The target was large ribosomal subunit protein uL22 from Acetivibrio thermocellus.

Target sequence: MLTKREKKELGIGKDQGKAILRYARISPRKVRIVLDLIKGKDIDEAYAILRYTPKAASSILFKLLKSAEANATNNNGLNRDNLYVAEAYADQGPTLKRILPRARGSADRIRKRTSHITLVVKERS

Starting binder sequence: SWRALLERYAKQAESPEEARLAFEKVERLESLGFSDEELQEIIRRLYVDAGGSFETFVINLSNLAAVAEEAAEEAAEEEENQ

All structures and binding outcomes described here were predicted by a model, not measured.

## Mutant 1: L46→D

The edit L46→D, in the binder's third helix, was probably inferior by the score. Leucine had rested against target R22, whereas aspartate hardly reached it. An acid beside an arginine looks attractive, but no salt bridge formed, so the edit seems to have given up nonpolar contact for little return. The starting design remained the parent sequence.

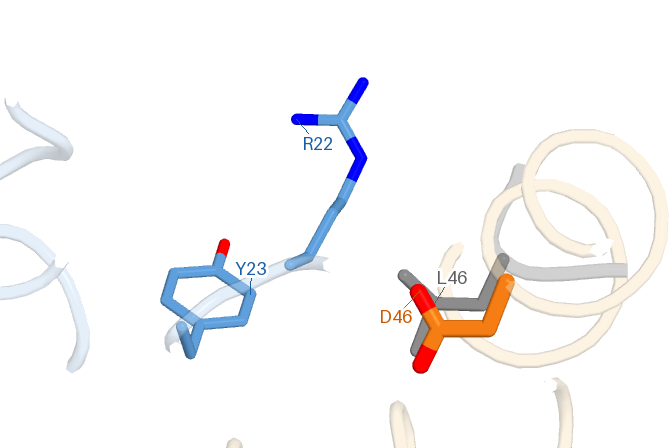
Binder L46→D beside target R22 and Y23, with the old side chain in gray, the new one in orange and target residues in blue. Each close-up shows one of several predicted models, with close polar atoms joined by dashes; only those that persist from model to model count as bonds in the text.

## Mutant 2: V48→S and L64→F

With V48→S in helix 3 and L64→F in helix 4, predicted affinity probably fell. Serine kept valine's contact with target E9, while phenylalanine stayed on target Y23 and also reached I99. Elsewhere, binder R8 lost its hydrogen bond to the target M1 backbone, and binder E78 its salt bridge to target R109. Those losses may have mattered, but neither edit could be blamed individually. Both were dropped.

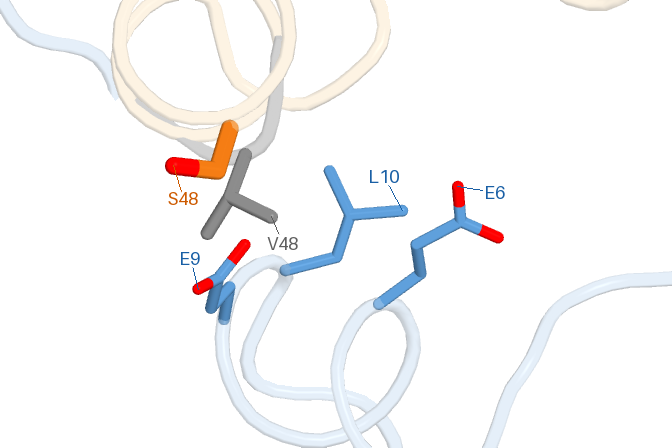
Binder V48→S with target E6, E9 and L10.

## Mutant 3: V67→Y and A71→L

Enlarging two helix 4 residues, through V67→Y and A71→L, probably made the modelled interface deteriorate. Valine had touched target L96; tyrosine added Y23, R25, I110 and R111, hydrogen bonding to the R111 backbone. Leucine kept alanine's contact with target L100 and exchanged L96 for A107 and I110. The salt bridge from binder E78 to target R109 was again lost, but the contacts did not clearly explain why a broader footprint failed to help. The parent sequence stood.

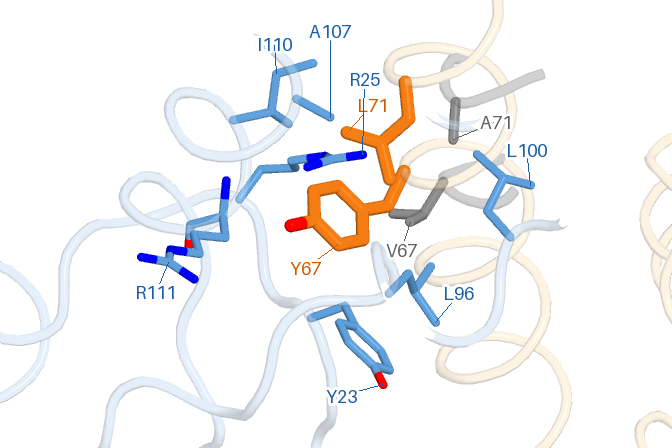
Binder V67→Y and A71→L among target Y23, R25, L96, L100, A107, I110 and R111.

## Mutant 4: R8→K

The helix 1 edit R8→K probably lowered predicted affinity and was not kept. Arginine had made both a hydrogen bond to the target M1 backbone and a salt bridge with target E6, while lysine only grazed M1, T3 and E6. Since the charge was preserved, arginine's longer reach and branched hydrogen-bonding group were the likely difference.

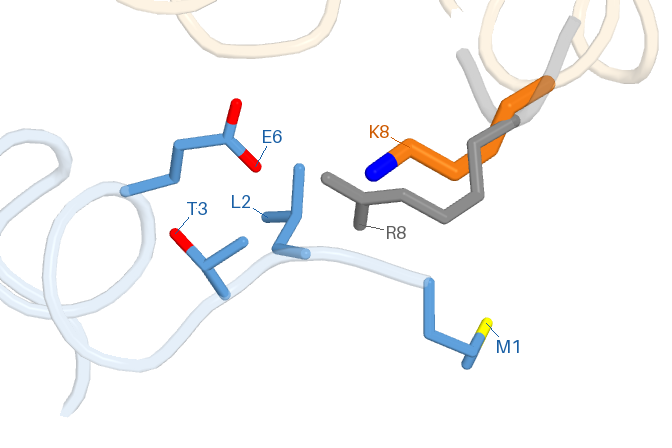
Binder R8→K near target M1, L2, T3 and E6.

## Mutant 5: D49→Y

D49→Y, in helix 3, was predicted to impair binding severely and was discarded. Aspartate had lain against target I20 and R22, with a backbone-to-backbone hydrogen bond to the former and a salt bridge to the latter. With tyrosine, the model could not place the binder reliably. Presumably a bulky, neutral ring could neither replace the charge pairing nor fit where the backbones came so close.

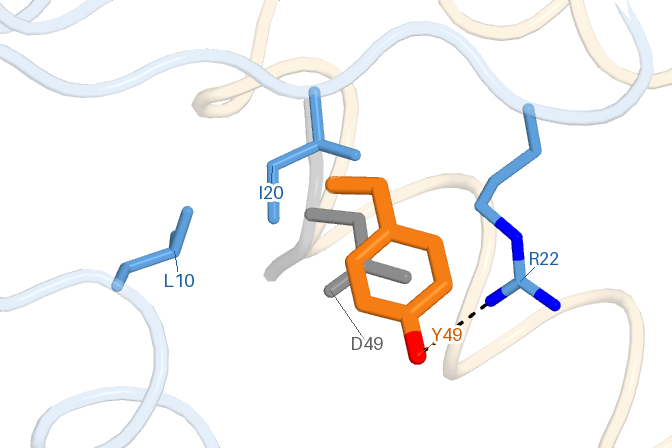
Binder D49→Y with target L10, I20 and R22.

## Mutant 6: V48→Y

Predicted affinity was essentially unchanged by V48→Y in helix 3. Where valine had touched target E9, tyrosine spread across E6, E9 and L10 and hydrogen bonded to E6. However, binder R8 lost its bonds to target M1 and E6, and binder Y9 its hydrogen bond to E6. The new interactions apparently just compensated for the old ones, and the parent sequence kept valine.

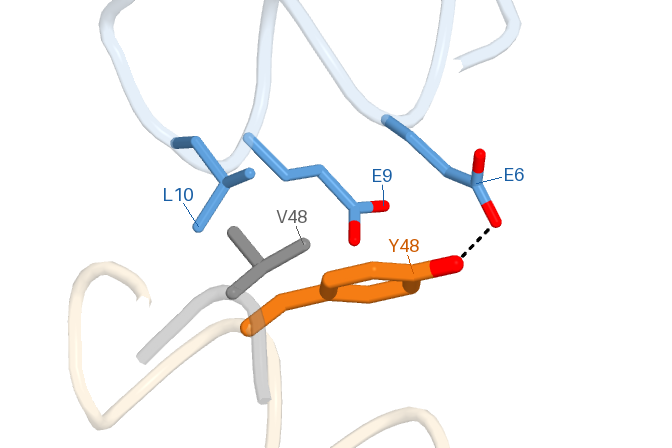
Binder V48→Y beside target E6, E9 and L10.

## Mutant 7: R44→F, R45→E and A66→E

This mutant combined R44→F and R45→E in helix 3 with A66→E in helix 4, and the modelled interface improved. Binder R44 had held a positive charge close to target R5; phenylalanine instead lay along target R5, E6 and E9. Position 45 went from skimming target R22 to skimming I99, and position 66 had no consistent target contact before or after. Replacing repulsion with packing at 44 was the most plausible explanation, although no mutant isolated it. All three edits entered the parent sequence.

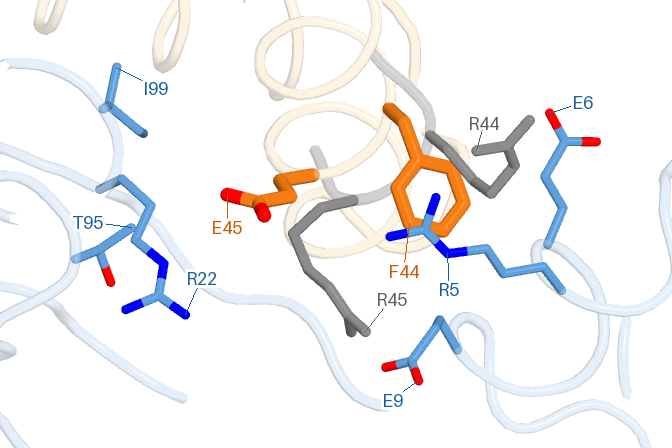
Binder R44→F and R45→E with target R5, E6, E9, R22, T95 and I99.

## Mutant 8: V67→A

V67→A, in helix 4, was far inferior by the score and was rejected. In the new parent sequence, valine sat against target I110. The mutant bound in a different pose in the model, with alanine next to target I60. Valine may have helped hold the orientation in this background, though one lost contact hardly explained so large a change.

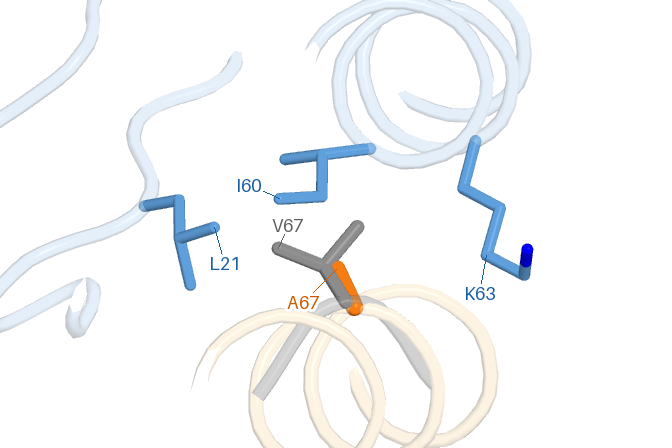
Binder V67→A near target L21, I60 and K63, with the old binder superimposed on the new pose.

## Mutant 9: S53→N

S53→N, in the loop between helices 3 and 4, left predicted affinity about level. Asparagine touched target S67 and hydrogen bonded to it, just as serine had, so one small polar side chain seemed as good as the other. Farther away, binder E38 gained a salt bridge to target R98, while binder E74 lost those to target R109 and R113. The edit was not adopted.

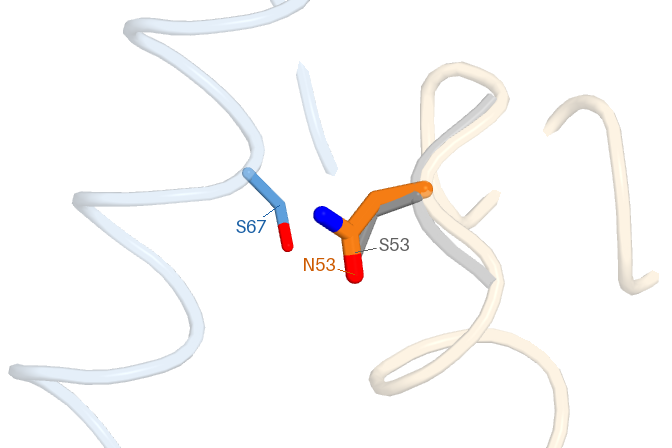
Binder S53→N beside target S67.

## Mutant 10: N63→L

Predicted affinity fell sharply with N63→L in helix 4. Asparagine had hydrogen bonded to the target R22 backbone while leaning on Y23. Leucine touched target L21 and Y23 but, despite its similar size, had no polar group to make that bond. This suggested that the target's strand needed a hydrogen-bonding partner here more than extra hydrophobic contact. Asparagine stayed.

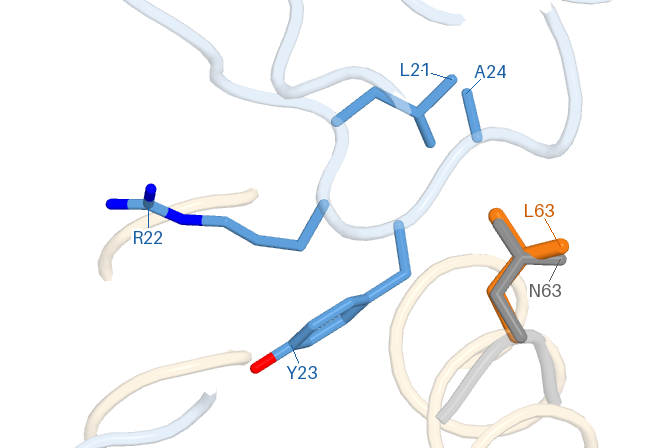
Binder N63→L along target L21, R22, Y23 and A24.

## Mutant 11: S53→V

The loop edit S53→V was predicted to improve binding and was carried forward. Valine stayed against target S67 without serine's hydrogen bond, and binder L64 gained contact with target I99. Given the neutral result with asparagine, that bond looked dispensable. A branched, nonpolar residue may have fitted the surface or steadied the loop better, but the contacts did not settle this.

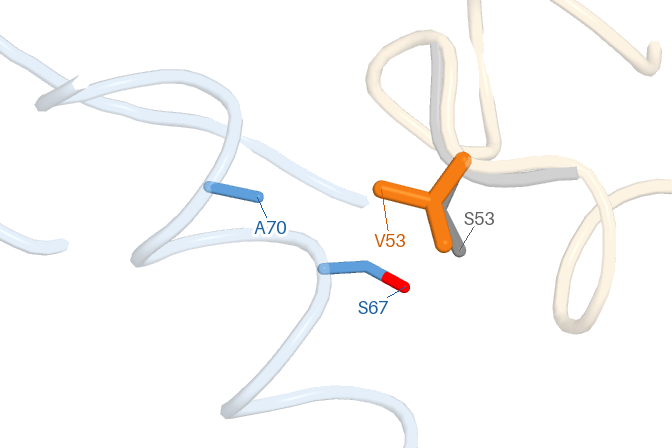
Binder S53→V with target S67 and A70.

## Mutant 12: V67→A

When V67→A was made in helix 4 of the updated parent sequence, the modelled interface deteriorated, so valine was retained. Both residues touched target L96, but binder F34 lost contact with target I99, and binder I59 with target L21. New polar contacts elsewhere did not compensate, perhaps because the smaller side chain left the binder less snugly seated.

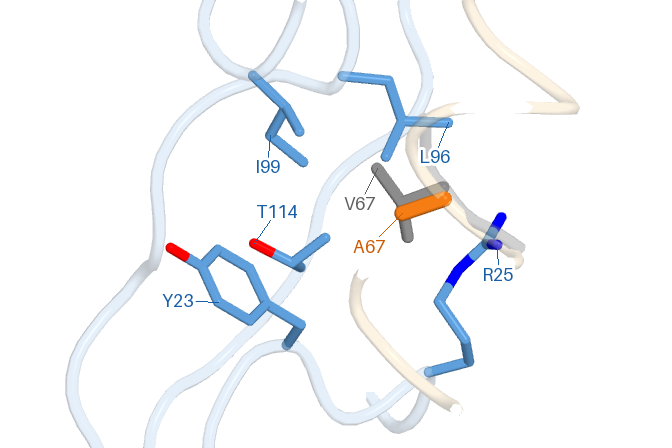
Binder V67→A among target Y23, R25, L96, I99 and T114.

## Mutant 13: F44→I and V67→E

Pairing F44→I in helix 3 with V67→E in helix 4 gave a mutant inferior by the score. Isoleucine only brushed target R5, E6 and E9, which the ring had covered. Glutamate left target L96 for R25, I110 and T114, forming a salt bridge with R25. Lost packing at either position could have outweighed that new charge pair. Neither edit was kept.

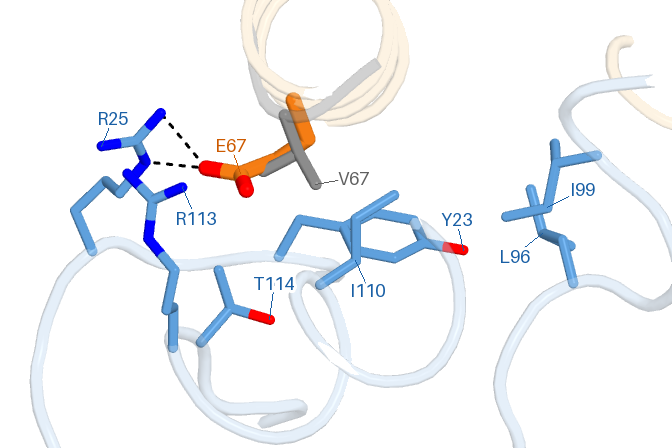
Binder V67→E with target residues including R25, L96, I110 and T114.

## Mutant 14: T56→M and V67→A

With T56→M and V67→A, both in helix 4, predicted affinity rose, and the pair joined the parent sequence. Threonine had touched and hydrogen bonded to target S67; methionine gave up the bond but stretched across target K63, L64 and S67. Binder I59 shifted from target L21 to I60, and alanine made no lasting target contact. Because V67→A alone had been inferior in the same parent sequence, the gain pointed to methionine, whose flexible, nonpolar chain likely suited this face of the target helix.

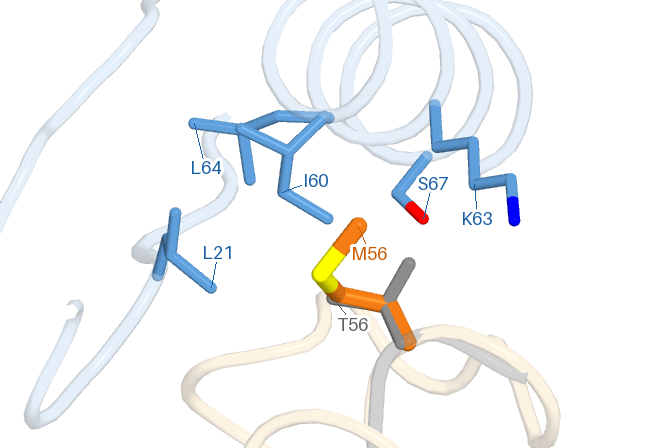
Binder T56→M with target L21, I60, K63, L64 and S67.

## Mutant 15: M56→Y and E70→D

The helix 4 edits M56→Y and E70→D were predicted to impair binding greatly and were discarded. Methionine had covered target K63, L64 and S67, and glutamate had paired with target R25, but the mutant yielded no trustworthy binding mode. A rigid ring may not have fitted, or the shorter acid may have fallen short of R25; the two effects could not be separated.

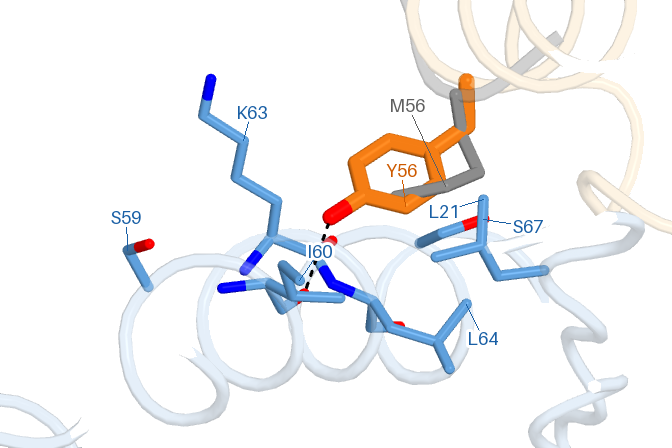
Binder M56→Y near target L21, S59, I60, K63, L64 and S67.

## The final design

Mutant 14 was the best design overall and far superior to the start by the score. It carried R44→F, R45→E, S53→V, T56→M, A66→E and V67→A, and its interface was predicted with confidence.

Final binder sequence: SWRALLERYAKQAESPEEARLAFEKVERLESLGFSDEELQEIIFELYVDAGGVFEMFVINLSNLAEAAEEAAEEAAEEEENQ

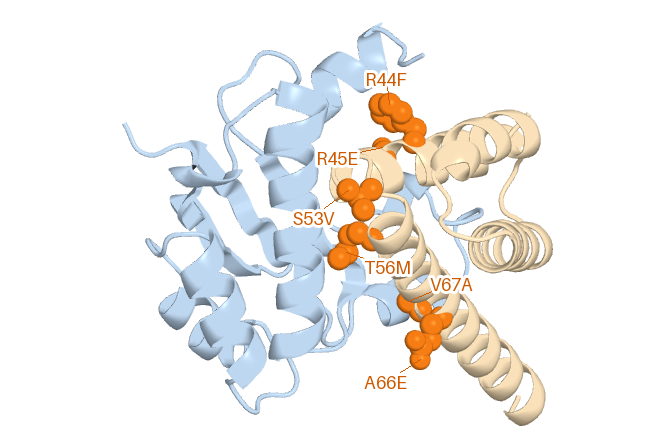
The whole final complex, with the target in pale blue, the binder in pale orange and side chains that differ from the start as orange spheres.

## What this target wants from a binder

The predictions favor precise polar contacts along the target strand from I20 to Y23. Binder D49, N60 and N63 hydrogen bonded to its backbone, D49 also paired with target R22, and binder L46 and L64 added nonpolar contact. N60 was never varied, so its role rests on the modelled structure alone.

Against the target's helices, the predictions favor nonpolar side chains: valine at binder position 53, flexible methionine at 56 and, less certainly, phenylalanine at 44. They also appear to favor arginine at binder position 8, facing target M1 and E6. Binder E70, E74 and E78 complemented target R25, R109 and K112, although none was tested alone.

The predictions argue most strongly against replacing binder D49 with a bulky neutral residue or N63 with a hydrophobic one, and against combining tyrosine at 56 with aspartate at 70. An aspartate at 46 and a positive charge beside target R5 are probably best avoided too. No replacement for binder V67 showed a benefit of its own, including the alanine in the final design, and more contacts there did not mean better predicted binding.